Client: The target is small ribosomal subunit protein uS17 from Chloroflexota: MDRKKTRRIGKVISDTPEKTIIVGVSWSQKDRLYKKSTRRLTKLVAHDPKEEAKVGDSVVVEFSKPISKTKKWKLVEVIA

The starting antibody Fv is: VH: QVQLQESGPGLVKPSQTLSLTCSFSGFSLNEEDMEVGWIRQPSGKGLEWLAYINNEDEKYYNPSLKSRLTISKDTSKNQVSLKITSVTAADTAVYFCARSHGIKFDYWGQGTLVTVSS VL: DIQMTQSTSSLSASVGDRVTITCRASQRIDGLLAWYQQKPGKAVKLLIYYASNLQSGVPSRFSGSGSGTDYTLTISSLQQEDFATYFCQQNYNEPLTFGQGTKLEIK

Predicted structure:
């Protein structure tokens, strides 16, 4: 079966659930009326089985096989 | 010390199958989040990603070539193999294998030239 | 597929110069970009990963920056051994794709 992976970089905003992190992925949206960029945040639920990441860390996550209904991403690396 | 070495046939006739082997040392594909991939470079041209295989035996192929590519591994021998079927002159290139962690290719082999010619 | 464009295919510079090489993605890749150095007859070398992180063993004169779609590799003081071809590569989505390269030549 053909597989494709996608990856995102973001900051850990929650590590409260066991072996799970919530990662905020920020991006900019251009506002044509004000001619300024507005920051947007997308939250991703990622599996962190070794509990390597903490709130505030910059991380890379990738789309993986669903581990649960809400955990569709996996931690790849904590960026030093 | 991480090292990778490609081996291949050098010369392949059109319509035949090109078989390549990457032998590596200094790491194992049993390690979590380790991948080995293949990249090629035709003479005077850019790099083209072909495939990679990870520690869980998941295989990822460039869709433009997927129907002709087969990647496999032999973890006990520290080898990864790539086959390309029905080769043409467009498959003439230097072929590299490379290790990846987090899909950044941090160690590369020196490459092996494969020429497709009658 | 994400196309990676290096608008400059060849660049001439002298030892000691500050050199900047650019790379643009056809869609946002938000920092999921690597830079590589290629010299004839040698293994390709990873320089920068995740846009701005210096790979171990790479001299500190190399740096990377950028966000969204626009990225740069900077060599702060060019050395003789830095004359090579430089490629960017995105790892945001598969297929993994490379820029066509920028060859850095001695002036």
């Amino acid at each position: 079966m053909d597989r494709k992976k996608t990856r995102r970089i973001g900051k850990v905003i929650s590590d409260t659930p066991e072996k799970t992190i919530i990662v905020g992925v920020s991006w900019s949206q251009k506002d044509r009326l004000y001619k300024k960029s507005t920051r947007r945040l997308t939250k991703l639920v990622a599996h962190d089985p070794k509990e390597e990441a903490k709130v505030g860390d910059s991380v890379v996550v990738e789309f993986s096989k669903p581990i649960s209904k809400t955990k569709k991403w996996k931690l790849v690396e904590v960026i030093a | 010390q991480v090292q990778l070495q490609e081996s291949g046939p050098g010369l392949v006739k059109p319509s035949q199958t090109l078989s390549l082997t990457c032998s590596f040392s200094g790491f194992s594909l049993n390690e979590e989040d380790m991948e080995v991939g293949w990249i090629r470079q035709p003479s005077g041209k850019g790099l083209e990603w072909l495939a990679y295989i990870n520690n869980e035996d998941e295989k990822y192929y460039n869709p433009s070539l997927k129907s002709r590519l087969t990647i496999s591994k032999d973890t006990s021998k520290n080898q990864v193999s790539l086959k390309i079927t029905s080769v043409t002159a467009a498959d003439t290139a230097v072929y590299f294998c490379a290790r990846s962690h987090g899909i950044k290719f941090d160690y590369w082999g020196q490459g092996t030239l494969v020429t497709v010619s009658s | 597929d994400i196309q990676m464009t290096q608008s400059t295919s060849s660049l001439s510079a002298s030892v000691g110069d500050r050199v900047t090489i650019t790379c643009r993605a056809s869609q946002r890749i938000d920092g999921l970009l690597a830079w590589y150095q290629q010299k004839p007859g040698k293994a390709v070398k990873l320089l920068i990963y995740y846009a701005s992180n210096l790979q171990s063993g790479v001299p500190s004169r190399f740096s990377g920056s950028g966000s969204g779609t626009d990225y740069t590799l900077t060599i702060s003081s060019l050395q003789q051994e830095d004359f090579a071809t430089y490629f960017c590569q995105q790892n945001y989505n598969e297929p993994l794709t490379f820029g066509q390269g920028t060859k850095l030549e001695i002036k």

Consultant: All structures and binding effects discussed here are computed predictions, not measurements.

Client: Numbering each chain sequentially, the first design has light-chain D30N and L96G. Asp30 only grazes target Ile9, and Leu96 target Arg7. Is the pair likely to harm binding?

Consultant: No, it is predicted to help, and this becomes the template. Asn30 rests against target Ile9 and hydrogen-bonds to its backbone, while Gly96 makes no lasting contact. A neutral amide may suit that backbone better than a carboxylate, though either mutation could contribute.

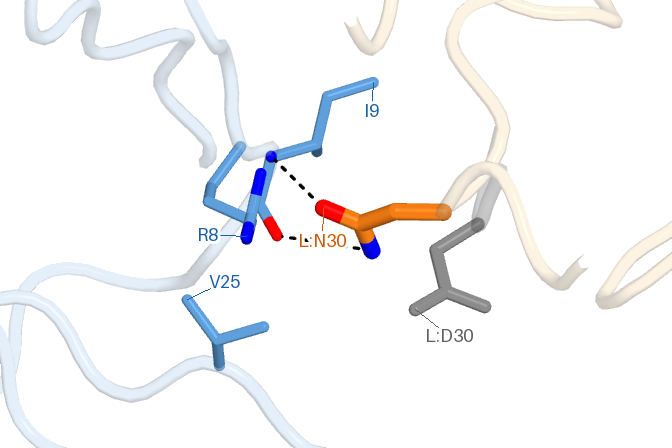
Light-chain D30N beside target Arg8, Ile9 and Val25, with the old side chain gray, the new orange and target residues blue. Only one of the repeated predictions is pictured each time, with dashes for its possible hydrogen bonds; the discussion ignores those that don't recur across predictions.

Client: Light-chain Leu32 lies against target Arg7, Arg8 and Ile9, and light-chain Asn91 has a backbone hydrogen bond with that Arg7. Can L32Y with N91D be regarded as beneficial?

Consultant: No, the pair is predicted to be very detrimental. No reliable binding arrangement emerges, so there are no new contacts to read. Tyrosine may be too bulky here, but the aspartate could also be responsible.

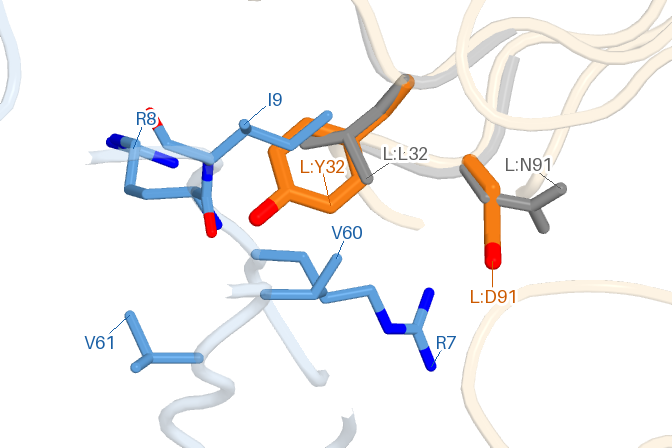
Light-chain L32Y and N91D with target Arg7, Arg8, Ile9 and Val60.

Client: Heavy-chain Glu58 forms salt bridges with target Arg3 and Lys65. Light-chain Tyr50 covers target Ile9, Val60, Glu77 and Ile79, hydrogen-bonding to the glutamate. Is binding diminished with E58D and Y50M?

Consultant: Yes, predicted binding falls sharply, and the antibody cannot be placed with confidence. Methionine lacks the ring and hydroxyl that match this largely hydrophobic patch, a plausible cause that this pair does not isolate.

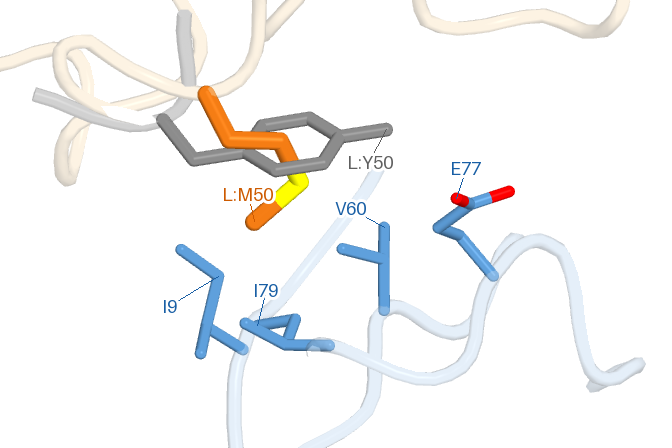
Light-chain Y50M with target Ile9, Val60, Glu77 and Ile79.

Client: Heavy-chain Tyr52 only brushes target Lys5 and Arg7, and light-chain Arg28 hardly reaches target Ser28. Are Y52T and R28S likely to be harmful?

Consultant: No, they are predicted to be beneficial, and both join the template. Neither new residue holds a contact, so contacts do not explain the gain. Removing an arginine near such a basic target might ease repulsion.

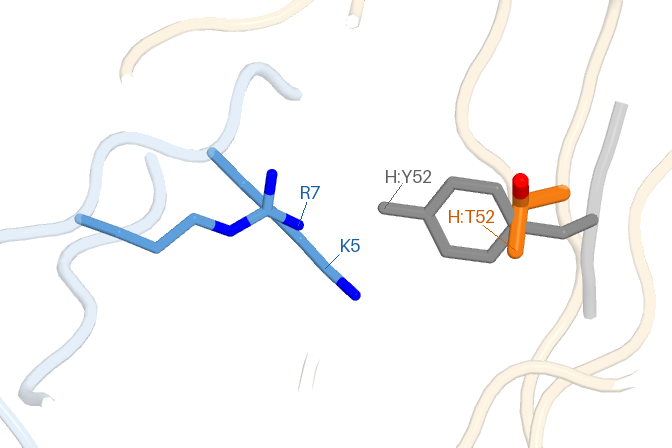
Heavy-chain Y52T with target Lys5 and Arg7.

Client: Light-chain Asn93 sits against target Thr6. Can N93P be expected to improve engagement?

Consultant: No, it is predicted to do great harm, leaving no dependable complex. Proline restricts the backbone and may distort CDR-L3, where the neighboring residues hydrogen-bond to the target's backbone.

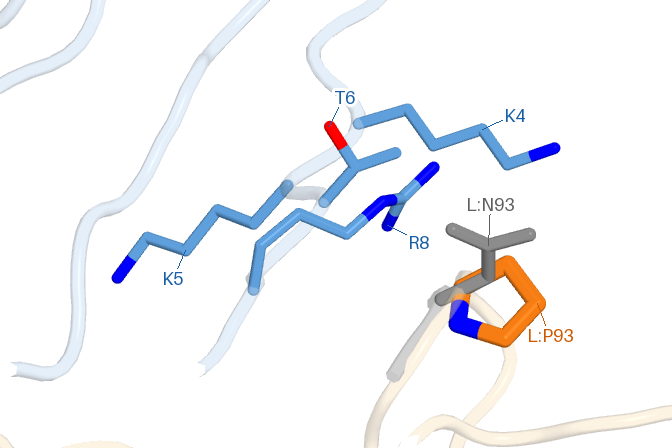
Light-chain N93P with target Lys4, Lys5, Thr6 and Arg8.

Client: Heavy-chain Ile103 touches target Arg7 and Val76, and light-chain Asn30 holds target Ile9. Is binding diminished with I103L and N30D?

Consultant: Yes, greatly, according to the prediction, and the docking is uncertain. Aspartate gives up the amide's hydrogen-bond donor. However, the starting design docks with Asp30, so leucine's different branching may matter too.

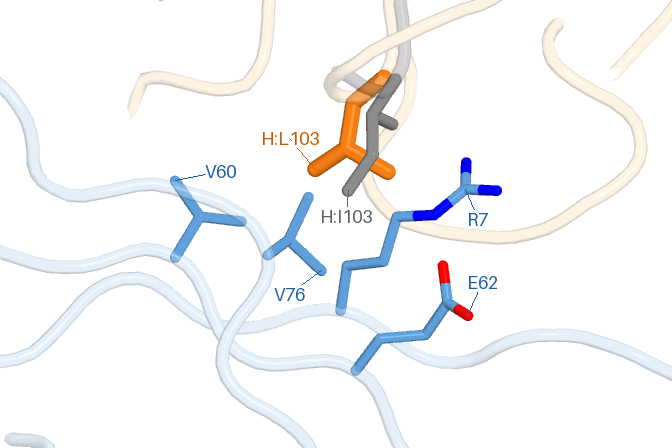
Heavy-chain I103L with target Arg7, Val60, Glu62 and Val76.

Client: Light-chain Glu94 lies along target Lys4 and Lys5, bonds to the latter's backbone, and forms a salt bridge with target Arg7. Is E94N likely to be harmful?

Consultant: Yes, weaker binding is predicted. Asn94 keeps the backbone pairing with target Lys5 but loses the packing, and offers target Arg7 only a hydrogen bond. This basic stretch probably prefers the longer, charged side chain.

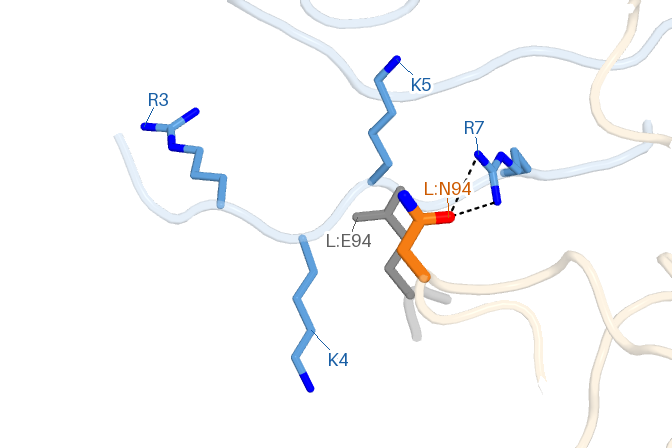
Light-chain E94N with target Arg3, Lys4, Lys5 and Arg7.

Client: Heavy-chain Gly102, in CDR-H3, scarcely meets target Val76 and Glu77. Can G102K be regarded as beneficial?

Consultant: Yes, modelled binding improves, and the template takes it on. Lys102 now leans on both residues. Its long side chain probably fills space that glycine leaves empty, and its charge may suit the glutamate, although no salt bridge appears.

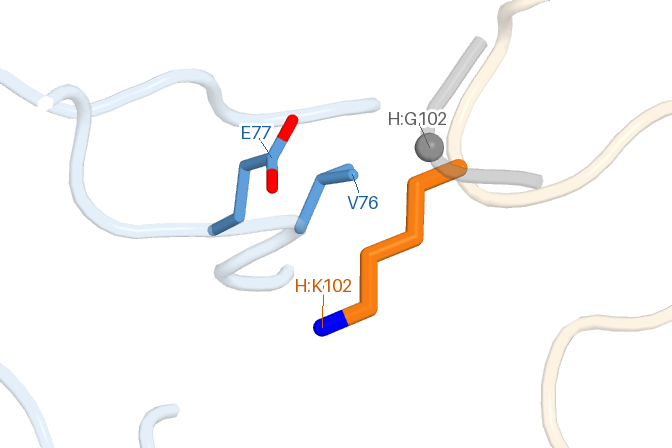
Heavy-chain G102K with target Val76 and Glu77.

Client: Heavy-chain I103W replaces the isoleucine resting on target Arg7 and Val76. Is binding diminished?

Consultant: Yes, the predicted loss is large. Trp103 reaches target Lys5, Arg7 and Glu62, hydrogen-bonding to the glutamate, but leaves target Val76. The ring seems too large to sit where isoleucine does, and its new contacts do not compensate.

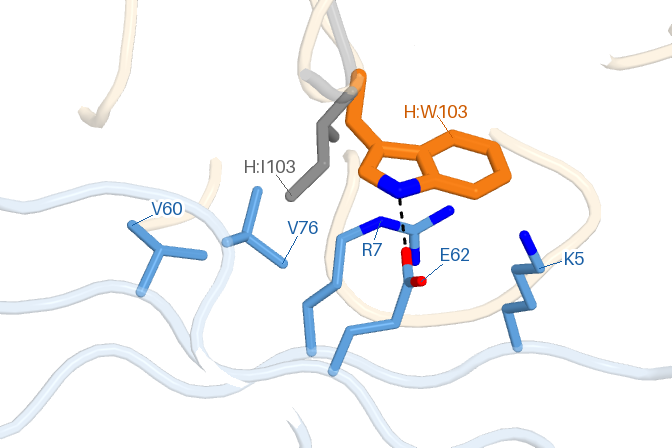
Heavy-chain I103W with target Lys5, Arg7, Glu62 and Val76.

Client: Is light-chain L32D likely to be harmful, given that Leu32 lies across target Arg7, Arg8 and Ile9?

Consultant: Yes, it is predicted to be very harmful, with no trustworthy placement. Despite the nearby arginines, this position probably needs nonpolar packing, which a short carboxylate cannot supply.

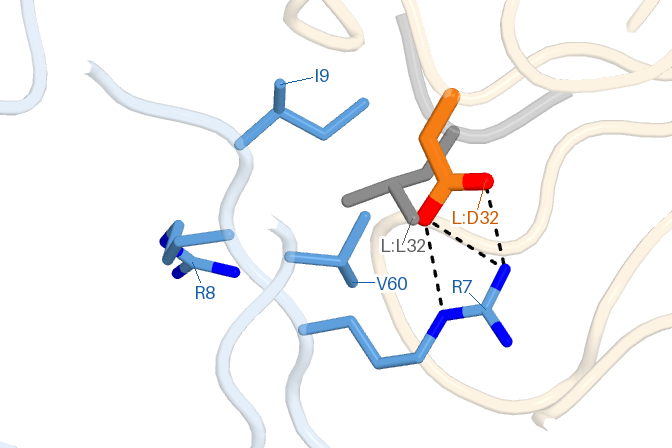
Light-chain L32D with target Arg7, Arg8, Ile9 and Val60.

Client: Can heavy-chain I103Y be considered beneficial, where isoleucine meets target Arg7 and Val76?

Consultant: No, computed binding is far worse. Tyr103 keeps both contacts, adds target Lys5 and hydrogen-bonds to target Glu62, so the contacts alone do not explain it. Together with tryptophan, it suggests that aromatic bulk fits poorly here.

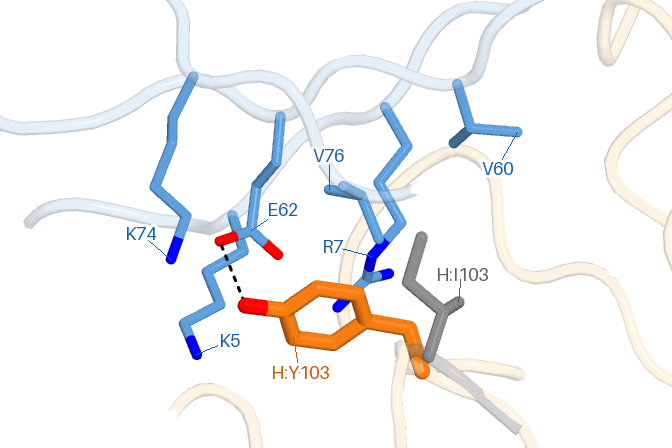
Heavy-chain I103Y with target Lys5, Arg7, Glu62 and Val76.

Client: Heavy-chain Glu58 now rests on target Arg3. Light-chain Tyr92 pairs backbones with target Arg7, and both lies against and hydrogen-bonds to target Arg8. Is binding diminished with E58D and Y92F?

Consultant: No, it is predicted to be about the same, and the template is unchanged. Asp58 forms salt bridges with target Arg3 and Lys65, while Phe92 loses only the hydrogen bond to target Arg8. The hydroxyl looks dispensable, unless the effects cancel. This also points toward light-chain Y50M as the trouble in the earlier E58D pair.

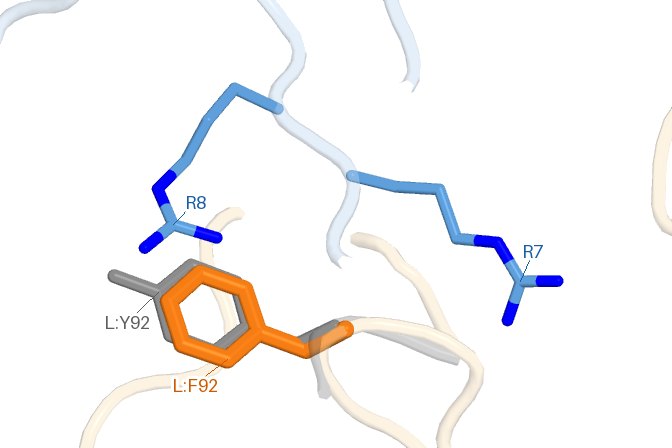
Light-chain Y92F with target Arg7 and Arg8.

Client: Heavy-chain Ile103 contacts target Arg7 and Val76, and light-chain Leu32 spans target Arg7 to Ile9. Are I103E and L32I likely to be harmful?

Consultant: Yes, binding is expected to weaken. Ile32 keeps leucine's partners. Glu103 forms salt bridges with target Lys5 and Arg7 but sits close to target Glu62. That repulsion may outweigh the bridges, though L32I could share the blame.

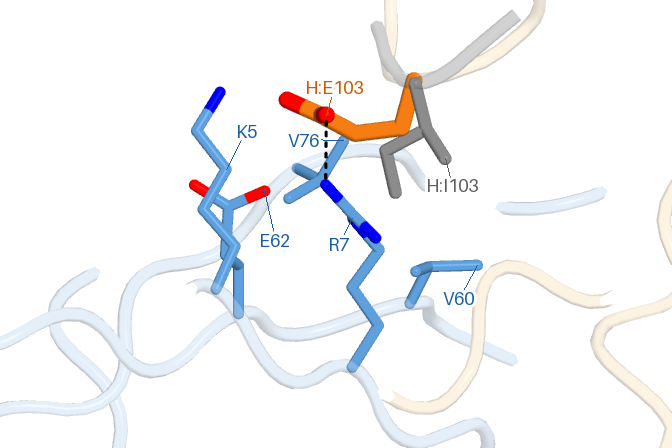
Heavy-chain I103E with target Lys5, Arg7, Glu62 and Val76.

Client: Heavy-chain Glu58 touches target Arg3, and light-chain Asn30 bonds to the backbone of target Ile9. Can E58D with N30L be regarded as beneficial?

Consultant: No, it is modelled as detrimental. Asp58 gains a salt bridge with target Arg3, while Leu30 leaves target Ile9 for Trp27. Since E58D is tolerated alongside Y92F, the lost hydrogen bond is the likelier cause.

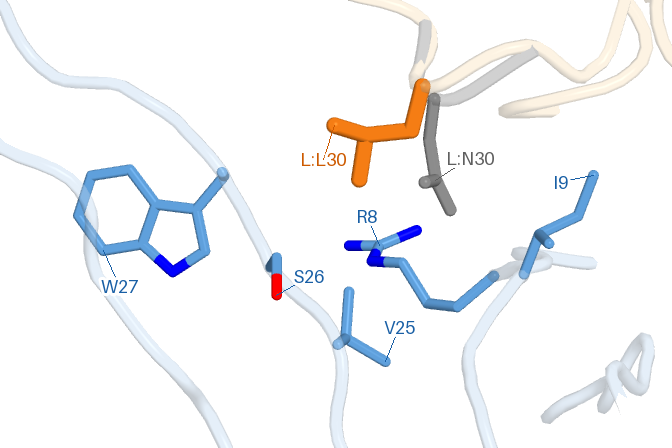
Light-chain N30L with target Arg8, Ile9, Val25 and Trp27.

Client: Light-chain Tyr92 holds the backbone of target Arg7 and lies on target Arg8. Is binding diminished with Y92D?

Consultant: Yes, a steep drop is predicted. Asp92 keeps the backbone bond and forms a salt bridge with target Arg8, but the packing disappears, and light-chain Asn30 loses target Ile9. The ring apparently matters more than matching charge.

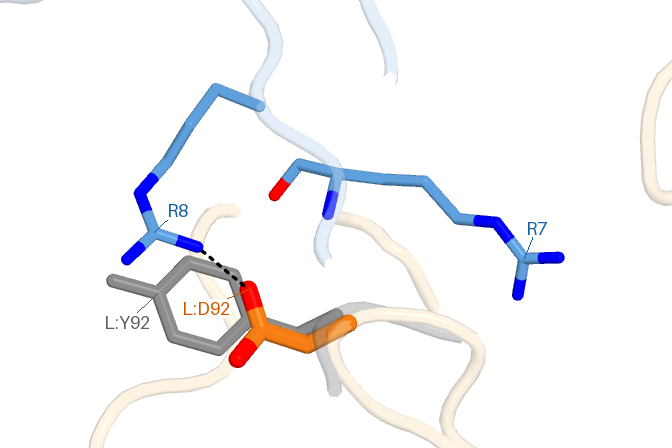
Light-chain Y92D with target Arg7 and Arg8.

Client: Heavy-chain Tyr60 lies against target Arg3 and Lys5, and light-chain Tyr92 against target Arg8. Are Y60L and Y92N likely to be harmful?

Consultant: Yes, predicted binding is worse. Leu60 has no stable contact. Asn92 keeps tyrosine's hydrogen bonds without its packing, and light-chain Asn30 again loses target Ile9. Either missing ring could account for the decline.

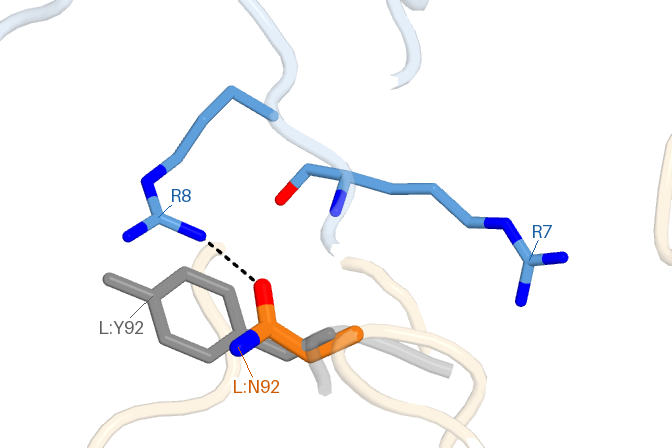
Light-chain Y92N with target Arg7 and Arg8.

Client: Which design comes out best overall?

Consultant: The template carrying heavy-chain Y52T and G102K with light-chain R28S, D30N and L96G. It is predicted to bind far better than the start, with a confidently modelled interface: VH: QVQLQESGPGLVKPSQTLSLTCSFSGFSLNEEDMEVGWIRQPSGKGLEWLATINNEDEKYYNPSLKSRLTISKDTSKNQVSLKITSVTAADTAVYFCARSHKIKFDYWGQGTLVTVSS VL: DIQMTQSTSSLSASVGDRVTITCRASQSINGLLAWYQQKPGKAVKLLIYYASNLQSGVPSRFSGSGSGTDYTLTISSLQQEDFATYFCQQNYNEPGTFGQGTKLEIK

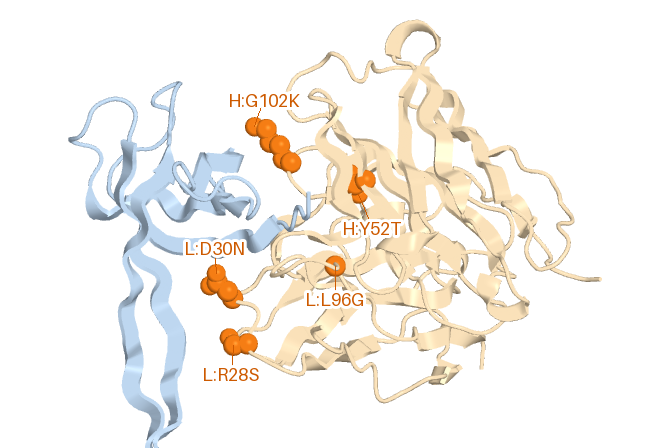
The whole final complex, with the target pale blue, the binder pale orange and side chains that differ from the start as orange spheres.

Client: What does this target want from a binder?

Consultant: The predictions favor light-chain CDR-L3 pairing with the target's backbone at Lys5 and Arg7, with an aromatic ring at 92, glutamate at 94 and no proline at 93. Elsewhere in the light chain, they favor Asn30 for the backbone of target Ile9, Leu32 across target Arg7 to Ile9, and probably Tyr50 on the hydrophobic patch. Small residues suit light-chain 28 and 96 and heavy-chain 52, though none is assessed alone.

In CDR-H3, they favor Lys102 against target Val76 and Glu77, beside a compact Ile103. Salt bridges from heavy-chain Glu32, Glu35, Lys66 and Lys104 to target Lys50, Lys5, Asp2 and Glu77, respectively, round out the modelled interface, but their worth is untested.

The predictions disfavor aromatic bulk at heavy-chain 103, and trading packing residues for acids simply because the target is basic. A new salt bridge does not appear to repay a poorer fit.